# Nanobody Design Against a Nuclear Transport Factor 2 Family Protein

The target, a nuclear transport factor 2 family protein from Actinomycetes: MSATATPDRRQDHGEILALLTAYVFGLDRRDFTRVASVFTEDAVVQNVFDAYLPEGERFSGVTTGGRAVAEGARKLFGSLDATQHLLGAQSIELTETGAHASTQIVAHHHRGSGHYHTGGTYEDDLVRTPDGWRISRRTLHIHWTTGSPDVVLAP

The starting nanobody, numbered sequentially like the target: QVQLVESGGGLVQPGGSLRLSCAASGFTLSSYIMGWFRQDPGKEREFVAALADAFGLTAYADSVKGRFTISRDNAKNTLYLQMNNPKPEDTAVYYCARSKKFSFKVGPSAFDYWGQGTQVTVSS

Folding the sequences together gives this model.
């Protein structure tokens, strides 16, 4: 039995998983205060479309801070009929400065009969704060999409 | 009715700067992917930059990355292309374009409304 195999490491892994879980439930339940709370105030969040997307240049963008991330999510997803962000395979590694997590994600977006779905990976750097673990840097690599991105635009 | 009107073209020295504007009317600019393209005589239109404002995303051709910046002013419904450190090979007619539908494709066939173009000439 590996009870001495870092009890603090097991608790850290559990807390990090809970943080990532809070993020995706925050999105799907439109709890944007909760969405903002998982990030540090100066967090750098980047979205990148991978080279596997056909017929175009890779789009990317950077948002700074959890409040800005939450406001972007509110504008983009707040009026959708449904979203579902499903976390998949995950790797969490404690580091000298905090932690790094790689998490697969499939995101579903619905409006009427239309849909826009994305598959990707979160690459997160996390830090300990007085209030617990927080994401300090996130890169979302979007590997594939189906449907039409105009579904997420407000009518 | 949809209109795109480019302005701000002209002669610029290498290493200088120039800002192109595209005044949009008949639609809300942030509801579409907006693009800048350029064209030499006798050649196909070439992608320069695109903005997916609703998603907060941009894309740039490799030849202009780090030198050109696409942006917008939503209050004026105007798209911009800031051209820093232009080179003689950037000489072309520049076009503003609006996507047919909101997709992350940047080929000219993905766009259905085009401005009349503005000439940019970078002196050699």
């Amino acid at each position: 039995m590996s009870a001495t195999a870092t009890p603090d490491r097991r608790q850290d892994h559990g807390e990090i998983l809970a943080l990532l879980t809070a993020y995706v439930f925050g999105l799907d339940r439109r709890d944007f205060t909760r969405v903002a709370s998982v990030f540090t105030e100066d967090a750098v969040v980047q979205n990148v479309f991978d080279a596997y997307l056909p017929e175009g240049e890779r789009f990317s963008g950077v948002t700074t801070g959890g409040r800005a991330v939450a406001e972007g999510a509110r504008k983009l997803f707040g009026s959708l009929d449904a979203t579902q962000h499903l976390l998949g395979a995950q790797s969490i590694e404690l580091t000298e400065t905090g932690a790094h997590a790689s998490t697969q994600i499939v995101a579903h977006h619905h409006r009427g009969s239309g849909h826009y779905h994305t598959g990707g990976t979160y690459e997160d750097d996390l830090v300990r704060t007085p209030d617990g673990w927080r994401i300090s840097r996130r890169t979302l690599h979007i590997h594939w999409t189906t449907g039409s991105p105009d579904v997420v635009l407000a009518p | 009715q949809v209109q795109l009107v480019e302005s701000g073209g002209g002669l610029v020295q290498p290493g200088g700067s120039l800002r192109l504007s595209c005044a949009a009317s008949g639609f809300t600019l942030s509801s579409y992917i907006m693009g800048w393209f350029r064209q030499d005589p006798g050649k196909e239109r070439e992608f320069v930059a695109a903005l997916a404002d609703a998603f907060g995303l941009t894309a740039y051709a490799d030849s202009v990355k780090g030198r050109f910046t696409i942006s917008r002013d939503n209050a004026k419904n105007t798209l911009y292309l800031q051209m820093n450190n232009p080179k003689p090979e950037d000489t072309a007619v520049y076009y503003c374009a609006r996507s047919k539908k909101f997709s992350f494709k940047v080929g000219p066939s993905a766009f259905d409304y085009w401005g009349q173009g503005t000439q940019v000439t970078v002196s050699s």

Every structure and binding outcome here comes from a computed prediction of the interface, not from measurement.

## CDR3 and the surface around target Phe59

Which way does Ser103→Thr/Phe104→Leu shift the starting nanobody's affinity? Downward; predicted affinity drops sharply. In CDR3, Ser103 only grazes target Pro149, while Phe104 lies against target Phe49, Phe59 and Pro149, a nonpolar patch well suited to an aromatic ring. The variant cannot be placed reliably, so neither change can be singled out. The parent sequence, meaning the best design so far, stays the same.

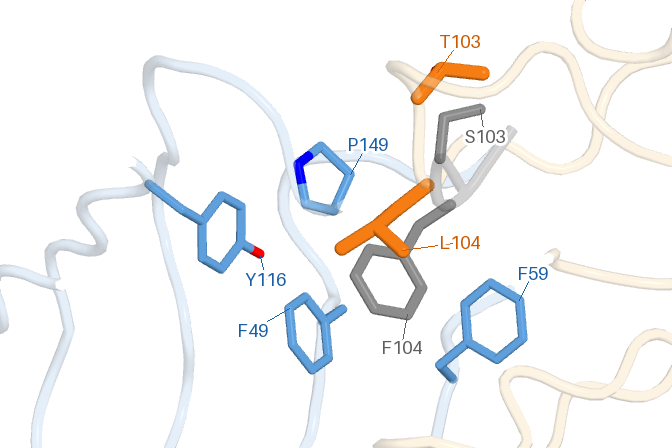
Ser103→Thr/Phe104→Leu near target Phe49, Phe59 and Pro149, with old side chains gray, new ones orange and target residues blue. These views use one predicted model apiece and draw its polar contacts as dashes; only those that persist from model to model count as bonds in the text.

Is Ser103→Thr/Phe104→Leu/Val106→Ile beneficial, detrimental or neutral? Strongly detrimental, by prediction. The parent's Val106, also in CDR3, rests on target loop residues Glu57 and Phe59. Isoleucine offers an extra carbon for that contact, but it does not rescue the other two changes. The binding position is again uncertain, and the variant is dropped.

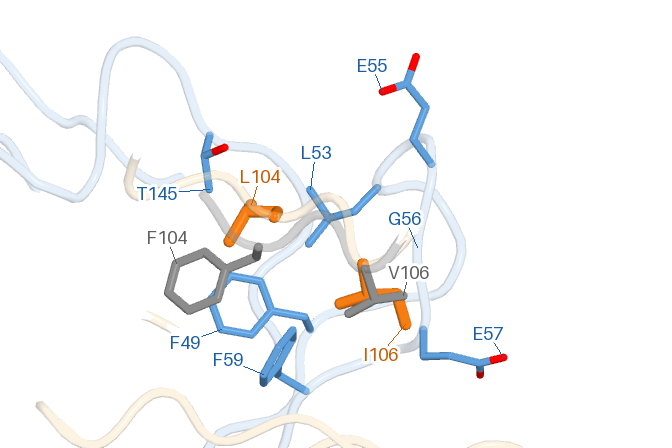
Phe104→Leu/Val106→Ile overlaid on the parent's pose, near target Phe49, Glu57 and Phe59.

What happens to binding with Ala59→Asp/Gly107→Glu? Predicted binding is badly impaired. The nanobody's Ala59, in CDR2, touches target Phe59, while Gly107 in CDR3 has no lasting contact. No dependable complex emerges, but a carboxylate would plausibly fit poorly against that ring, and the target's acidic loop may repel added negative charge. Neither change is kept.

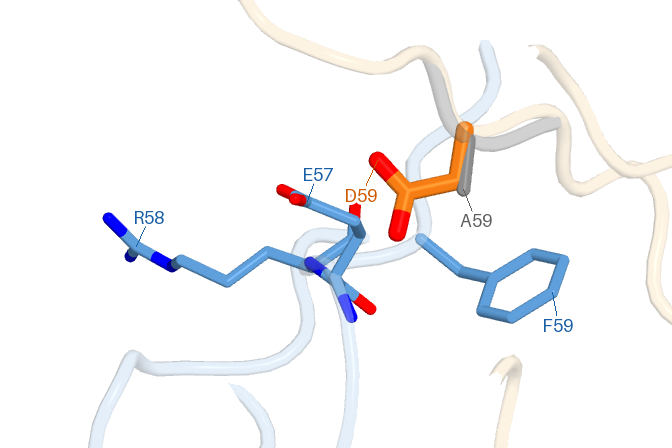
Ala59→Asp overlaid on the parent's pose, beside target Glu57, Arg58 and Phe59.

Where does Phe104→Leu/Val106→Ile/Ala110→Tyr take affinity? Upward; affinity likely rises, and this becomes the parent sequence. Leu104 keeps the contacts with target Phe49, Phe59 and Pro149, and Ile106 those with target Glu57 and Phe59. Elsewhere, the nanobody's Phe55 reaches target Phe49, and its framework Lys65 forms a salt bridge with target Glu55.

Leucine can evidently serve at 104. This variant differs from the earlier triple change only in having Ser103 and Tyr110, yet position 110 makes no steady target contact as alanine or tyrosine. Any effect it has is presumably indirect, perhaps through the shape of CDR3.

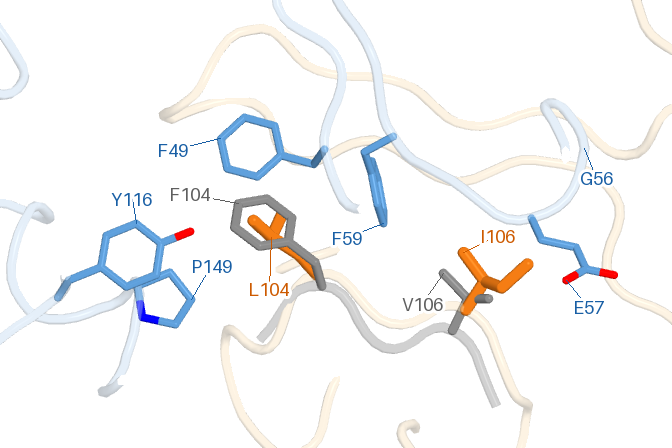
Phe104→Leu/Val106→Ile among target Phe49, Glu57, Phe59 and Pro149.

## The loops facing target Phe49 and Pro149

Does Phe55→Asn/Leu57→Phe help, hurt or do neither? It is predicted to hurt greatly. In CDR2, Phe55 covers target Phe49, Leu76, Pro149, Val152 and Leu153, and Leu57 fits against target Phe49, Phe59 and Ser60. The variant has no trustworthy placement. Small, polar asparagine probably covers the hydrophobic patch poorly, and a ring at 57 may not fit. The parent stands.

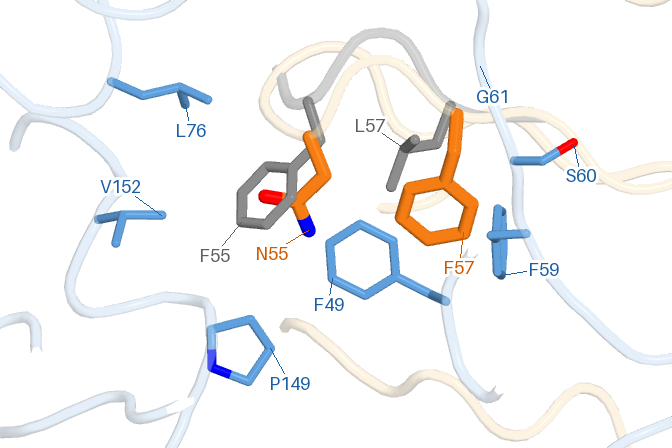
Phe55→Asn/Leu57→Phe overlaid on the parent's pose, near target Phe49, Phe59, Leu76 and Pro149.

How does binding fare with Ser31→Asp/Thr58→Val/Phe102→Ile? It is far weaker in the prediction, so the variant is set aside. In the parent, Ser31 of CDR1 brushes target Leu153, and Thr58 of CDR2 shares a backbone hydrogen bond with target Ser60. Phe102 of CDR3 lies across target Pro149, Asp150 and Leu153. Losing that flat ring may matter, but with three changes and an unresolved complex, the cause stays open.

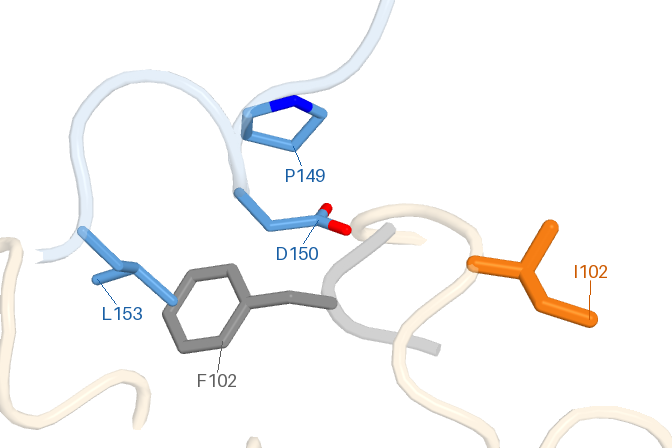
Phe102→Ile overlaid on the parent's pose, beside target Pro149, Asp150 and Leu153.

In which direction does Ser103→Thr/Asp112→Gly move affinity? Upward; the computed affinity rises, and both changes join the parent sequence. Thr103 grazes target Pro149 just as serine did, and CDR3 position 112 has no stable target contact before or after. The contacts do not explain the gain. Threonine at 103, present in two earlier losses, is evidently acceptable in this background.

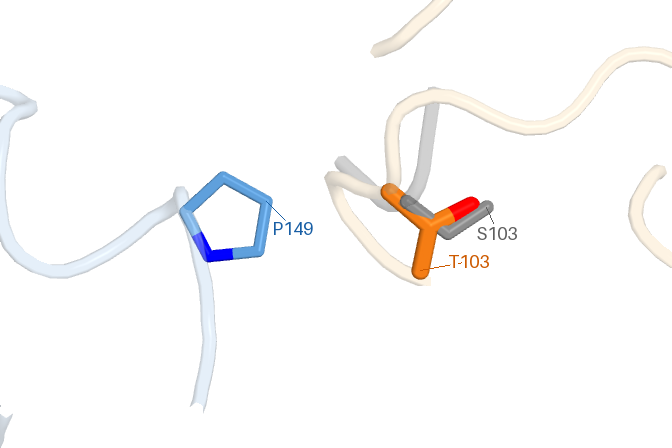
Ser103→Thr next to target Pro149.

Which label suits Ala52→Pro/Phe102→Glu/Ile106→Val? Detrimental, with a large predicted loss, and nothing is carried forward. The parent's Ala52 in CDR2 and Ile106 both touch target Phe59, and Phe102 meets target Pro149, Asp150 and Leu153. With the variant's position uncertain, we can only infer: proline may distort CDR2, and glutamate would replace a nonpolar ring with negative charge beside target Asp150.

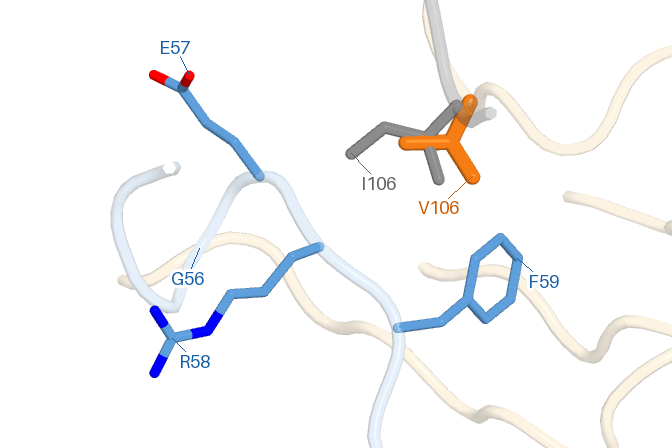
Ile106→Val overlaid on the parent's pose, near target Glu57 and Phe59.

## The target's Glu55–Phe59 loop and the Pro149 patch

What is the binding outcome of Ile106→Val/Tyr110→Ala? Modelled binding is severely impaired. Val106 still touches target Phe59 but loses target Glu57, while position 110 stays without a steady contact. The framework also lets go: Lys65 loses its salt bridge to target Glu55, and Asp62 its hydrogen bond to the backbone of target Gly56. Ile106, Tyr110 or both seem to support the grip on this loop, and the parent keeps them.

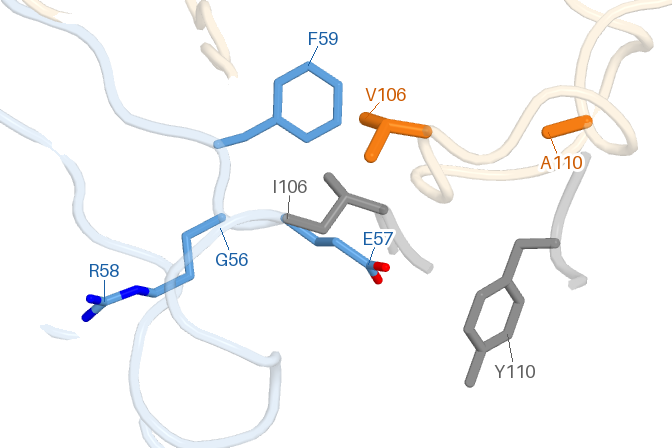
Ile106→Val/Tyr110→Ala, with target Gly56, Glu57, Arg58 and Phe59.

Does affinity rise, fall or hold with Ile33→Leu/Phe102→Trp? It is predicted to fall steeply. Leu33 in CDR1 retains isoleucine's contact with target Phe59, and Trp102 keeps target Pro149 and Leu153 but loses Asp150. The nanobody's Phe55 trades target Phe49 for Leu153, Ala52 leaves target Phe59, and Leu104 leaves target Pro149. The bulkier ring or the differently branched leucine may nudge the whole interface out of place. The parent is retained.

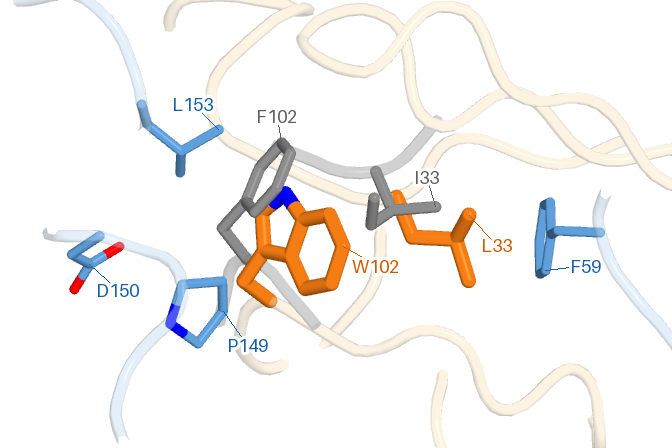
Ile33→Leu/Phe102→Trp near target Phe59, Pro149, Asp150 and Leu153.

Is Phe55→Tyr/Leu104→Phe a benefit, a detriment or neither? A predicted benefit, making this the parent sequence. Tyr55 preserves the ring's contacts with target Phe49, Leu76, Pro149 and Val152 and adds a hydrogen bond to the backbone of Pro149. Phe104 meets target Phe49, Phe59 and Pro149, as leucine did. A salt bridge from the nanobody's Lys105 to target Asp50 disappears. Gaining a hydrogen bond without giving up the ring is an appealing explanation, although restoring Phe104 may contribute too.

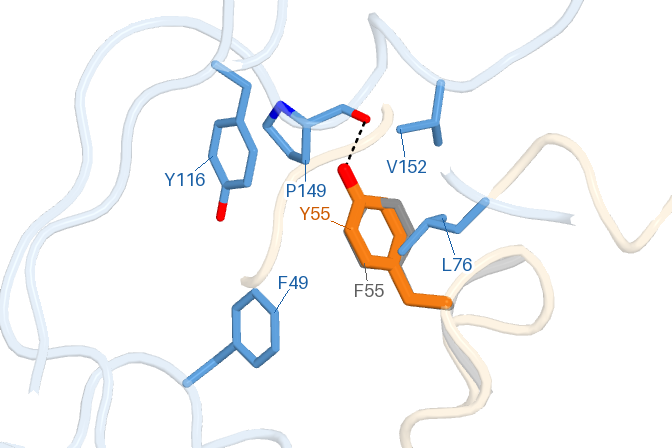
Phe55→Tyr/Leu104→Phe among target Phe49, Leu76, Pro149 and Val152.

## CDR2 and the strand at target Ser60

What does Leu51→Gly/Tyr55→Asp/Ala59→Asp do to binding? It weakens predicted binding drastically and is discarded. In the parent's CDR2, Leu51 skims target Phe59, Ala59 rests against it, and Tyr55 both covers the patch at target Pro149 and hydrogen bonds to it. The variant finds no reliable position. Both aspartates would put charge against nonpolar surfaces, while glycine could loosen CDR2.

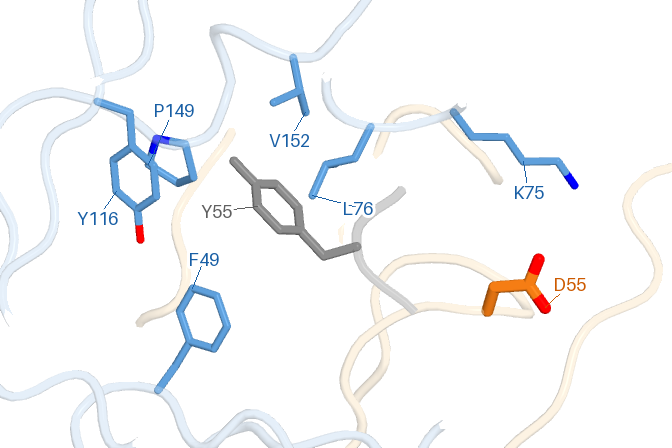
Tyr55→Asp overlaid on the parent's pose, near target Phe49, Leu76, Pro149 and Val152.

Which way does Ser31→Leu/Ala59→Lys/Ile106→Val push affinity? Downward; expected affinity falls a long way, so the parent stays. Its Ser31 only just reaches target Leu153, while Ala59 and Ile106 both touch target Phe59. No convincing complex is obtained. Variants with either charge at 59 have now lost, which suggests a preference for a small nonpolar residue, though other changes accompanied each.

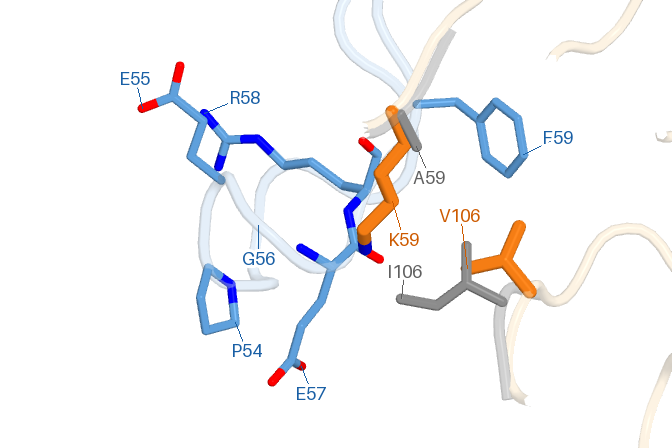
Ala59→Lys/Ile106→Val overlaid on the parent's pose, along the target loop from Glu55 to Phe59.

Should Leu51→Val/Thr58→Ala be called beneficial, detrimental or neutral? Heavily detrimental in the prediction, and it is not adopted. Val51 skims target Phe59 as leucine did, and Ala58 keeps the backbone hydrogen bond with target Ser60, which requires no particular side chain. The only contact lost is between the nanobody's Tyr55 and target Phe49. That hardly explains so large a drop; perhaps the original side chains help shape CDR2.

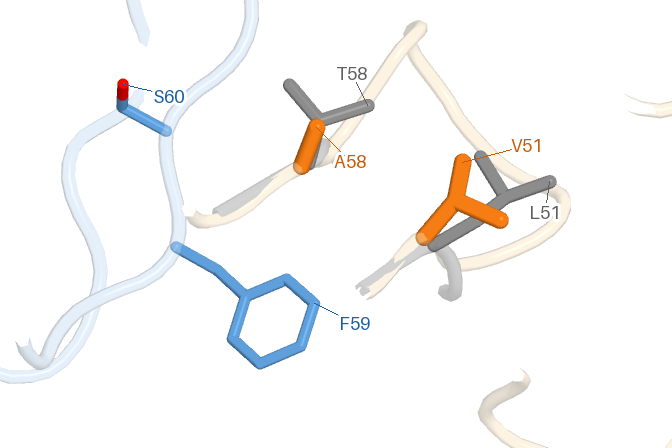
Leu51→Val/Thr58→Ala beside target Phe59 and Ser60.

How would you characterise binding after Ala52→Val/Leu57→Val? As greatly impaired, by computation. The parent's Ala52 sits against target Phe59, and Leu57 spans target Phe49, Phe59 and Ser60. The variant's placement is unreliable, but valine may be too bulky at the first position and too short at the second. Both original residues stay.

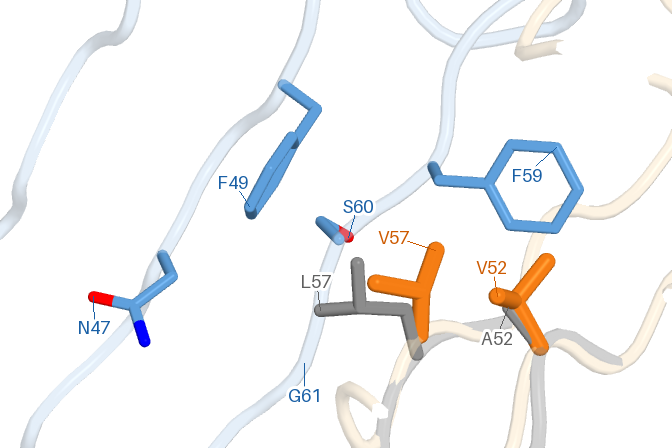
Ala52→Val/Leu57→Val overlaid on the parent's pose, near target Phe49, Phe59 and Ser60.

## The nanobody's aromatic side chains

Where does affinity go with Thr58→Ile/Phe102→Gly? Downward; it likely drops by a wide margin. Ile58 maintains the backbone bond to target Ser60, but Gly102 only brushes target Ser148, Pro149 and Asp150, leaving Leu153 behind. The nanobody's Tyr55 loses both its contact and its hydrogen bond with target Pro149, and Ala52 leaves target Phe59.

New contacts appear: nanobody Lys101 with target Asp150, Phe104 with target Tyr116, and a salt bridge from Lys105 to target Asp50. They do not compensate, which suggests that nonpolar coverage around target Pro149 matters more. The parent is unchanged.

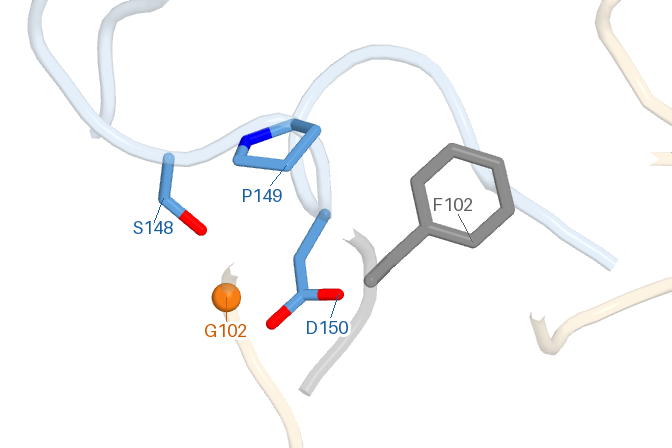
Phe102→Gly near target Ser148, Pro149 and Asp150, with the parent laid onto the variant's pose.

Is Tyr55→Leu/Ile106→Val/Ser109→Glu helpful, harmful or neutral? Very harmful to predicted binding, so it is dropped. Leu55 holds only target Leu76, giving up Phe49, Pro149, Val152 and the hydrogen bond; hydrophobicity without a ring seems insufficient. Val106 still meets target Glu57 and Phe59, and CDR3 position 109 makes no steady contact either way. Framework Asp62 and Lys65 lose target Gly56 and Glu55, as they did with Ile106→Val/Tyr110→Ala, hinting that Ile106 helps maintain those links.

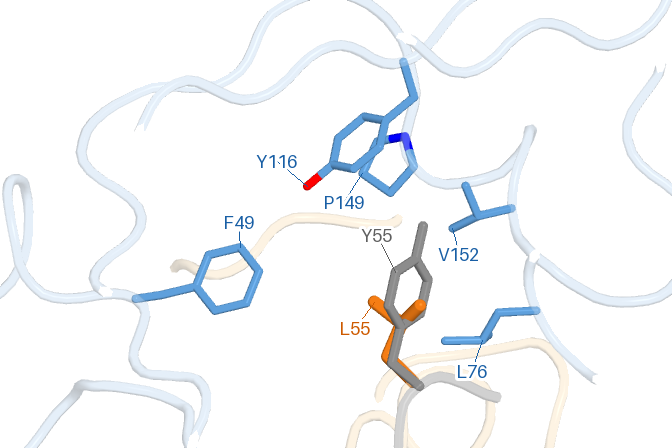
Tyr55→Leu among target Phe49, Leu76, Pro149 and Val152.

What becomes of binding with Leu57→Ile/Phe104→Pro? It is predicted to be much poorer, and the parent remains. Its Leu57 and Phe104 both lie against target Phe49 and Phe59, with Leu57 also reaching target Ser60 and Phe104 target Pro149. The variant cannot be positioned with confidence. Proline offers less reach than leucine or phenylalanine and constrains the backbone, while isoleucine's earlier branch point may spoil the fit at 57.

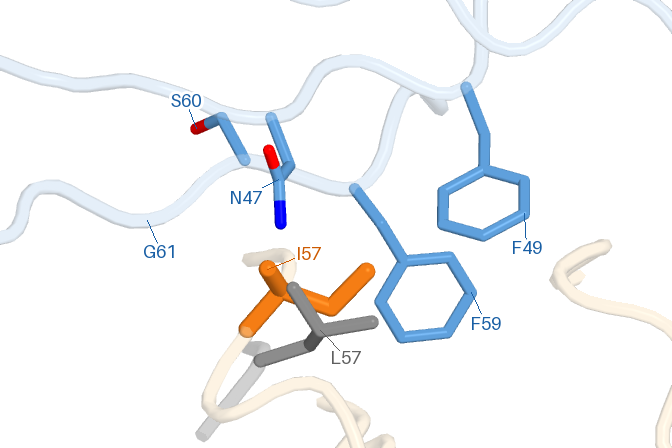
Leu57→Ile near target Asn47, Phe49, Phe59 and Ser60.

## What this target wants

The best design overall carries Phe55→Tyr/Ser103→Thr/Val106→Ile/Ala110→Tyr/Asp112→Gly. Its interface is modelled with confidence, and its predicted binding is far better than that of the starting nanobody.

Its sequence: QVQLVESGGGLVQPGGSLRLSCAASGFTLSSYIMGWFRQDPGKEREFVAALADAYGLTAYADSVKGRFTISRDNAKNTLYLQMNNPKPEDTAVYYCARSKKFTFKIGPSYFGYWGQGTQVTVSS

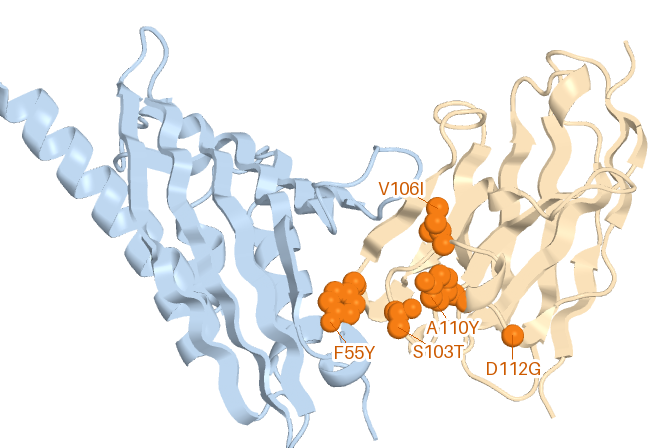
The whole final complex, with the target pale blue, the nanobody pale orange and the side chains that differ from the start as orange spheres.

The predictions favor close nonpolar coverage of two adjoining areas. Target Phe59 is surrounded by the nanobody's Ile33, Ala50, Ala52, Leu57, Ala59, Phe104 and Ile106. Here the favored pattern is small side chains at 50, 52 and 59, leucine at 57, isoleucine at 33 and 106, and a large hydrophobic residue at 104. Around target Pro149, the predictions favor rings: phenylalanine at nanobody position 102, and at 55 a tyrosine that also hydrogen bonds to the target backbone.

Polar links complete the interface: the backbone bond from nanobody Thr58 to target Ser60, and framework Asp62 and Lys65 holding target Gly56 and Glu55. Nanobody Leu51, Thr103, Tyr110 and Gly112 are worth retaining, although contacts do not explain their value.

The predictions discourage charge at nanobody positions 55, 59 and 102, losing the ring at 55 or 102, enlarging it at 102, proline at 52 or 104, and shortening 57 or 106. Because every variant combined several changes, these preferences are firmer for the combinations than for any single residue.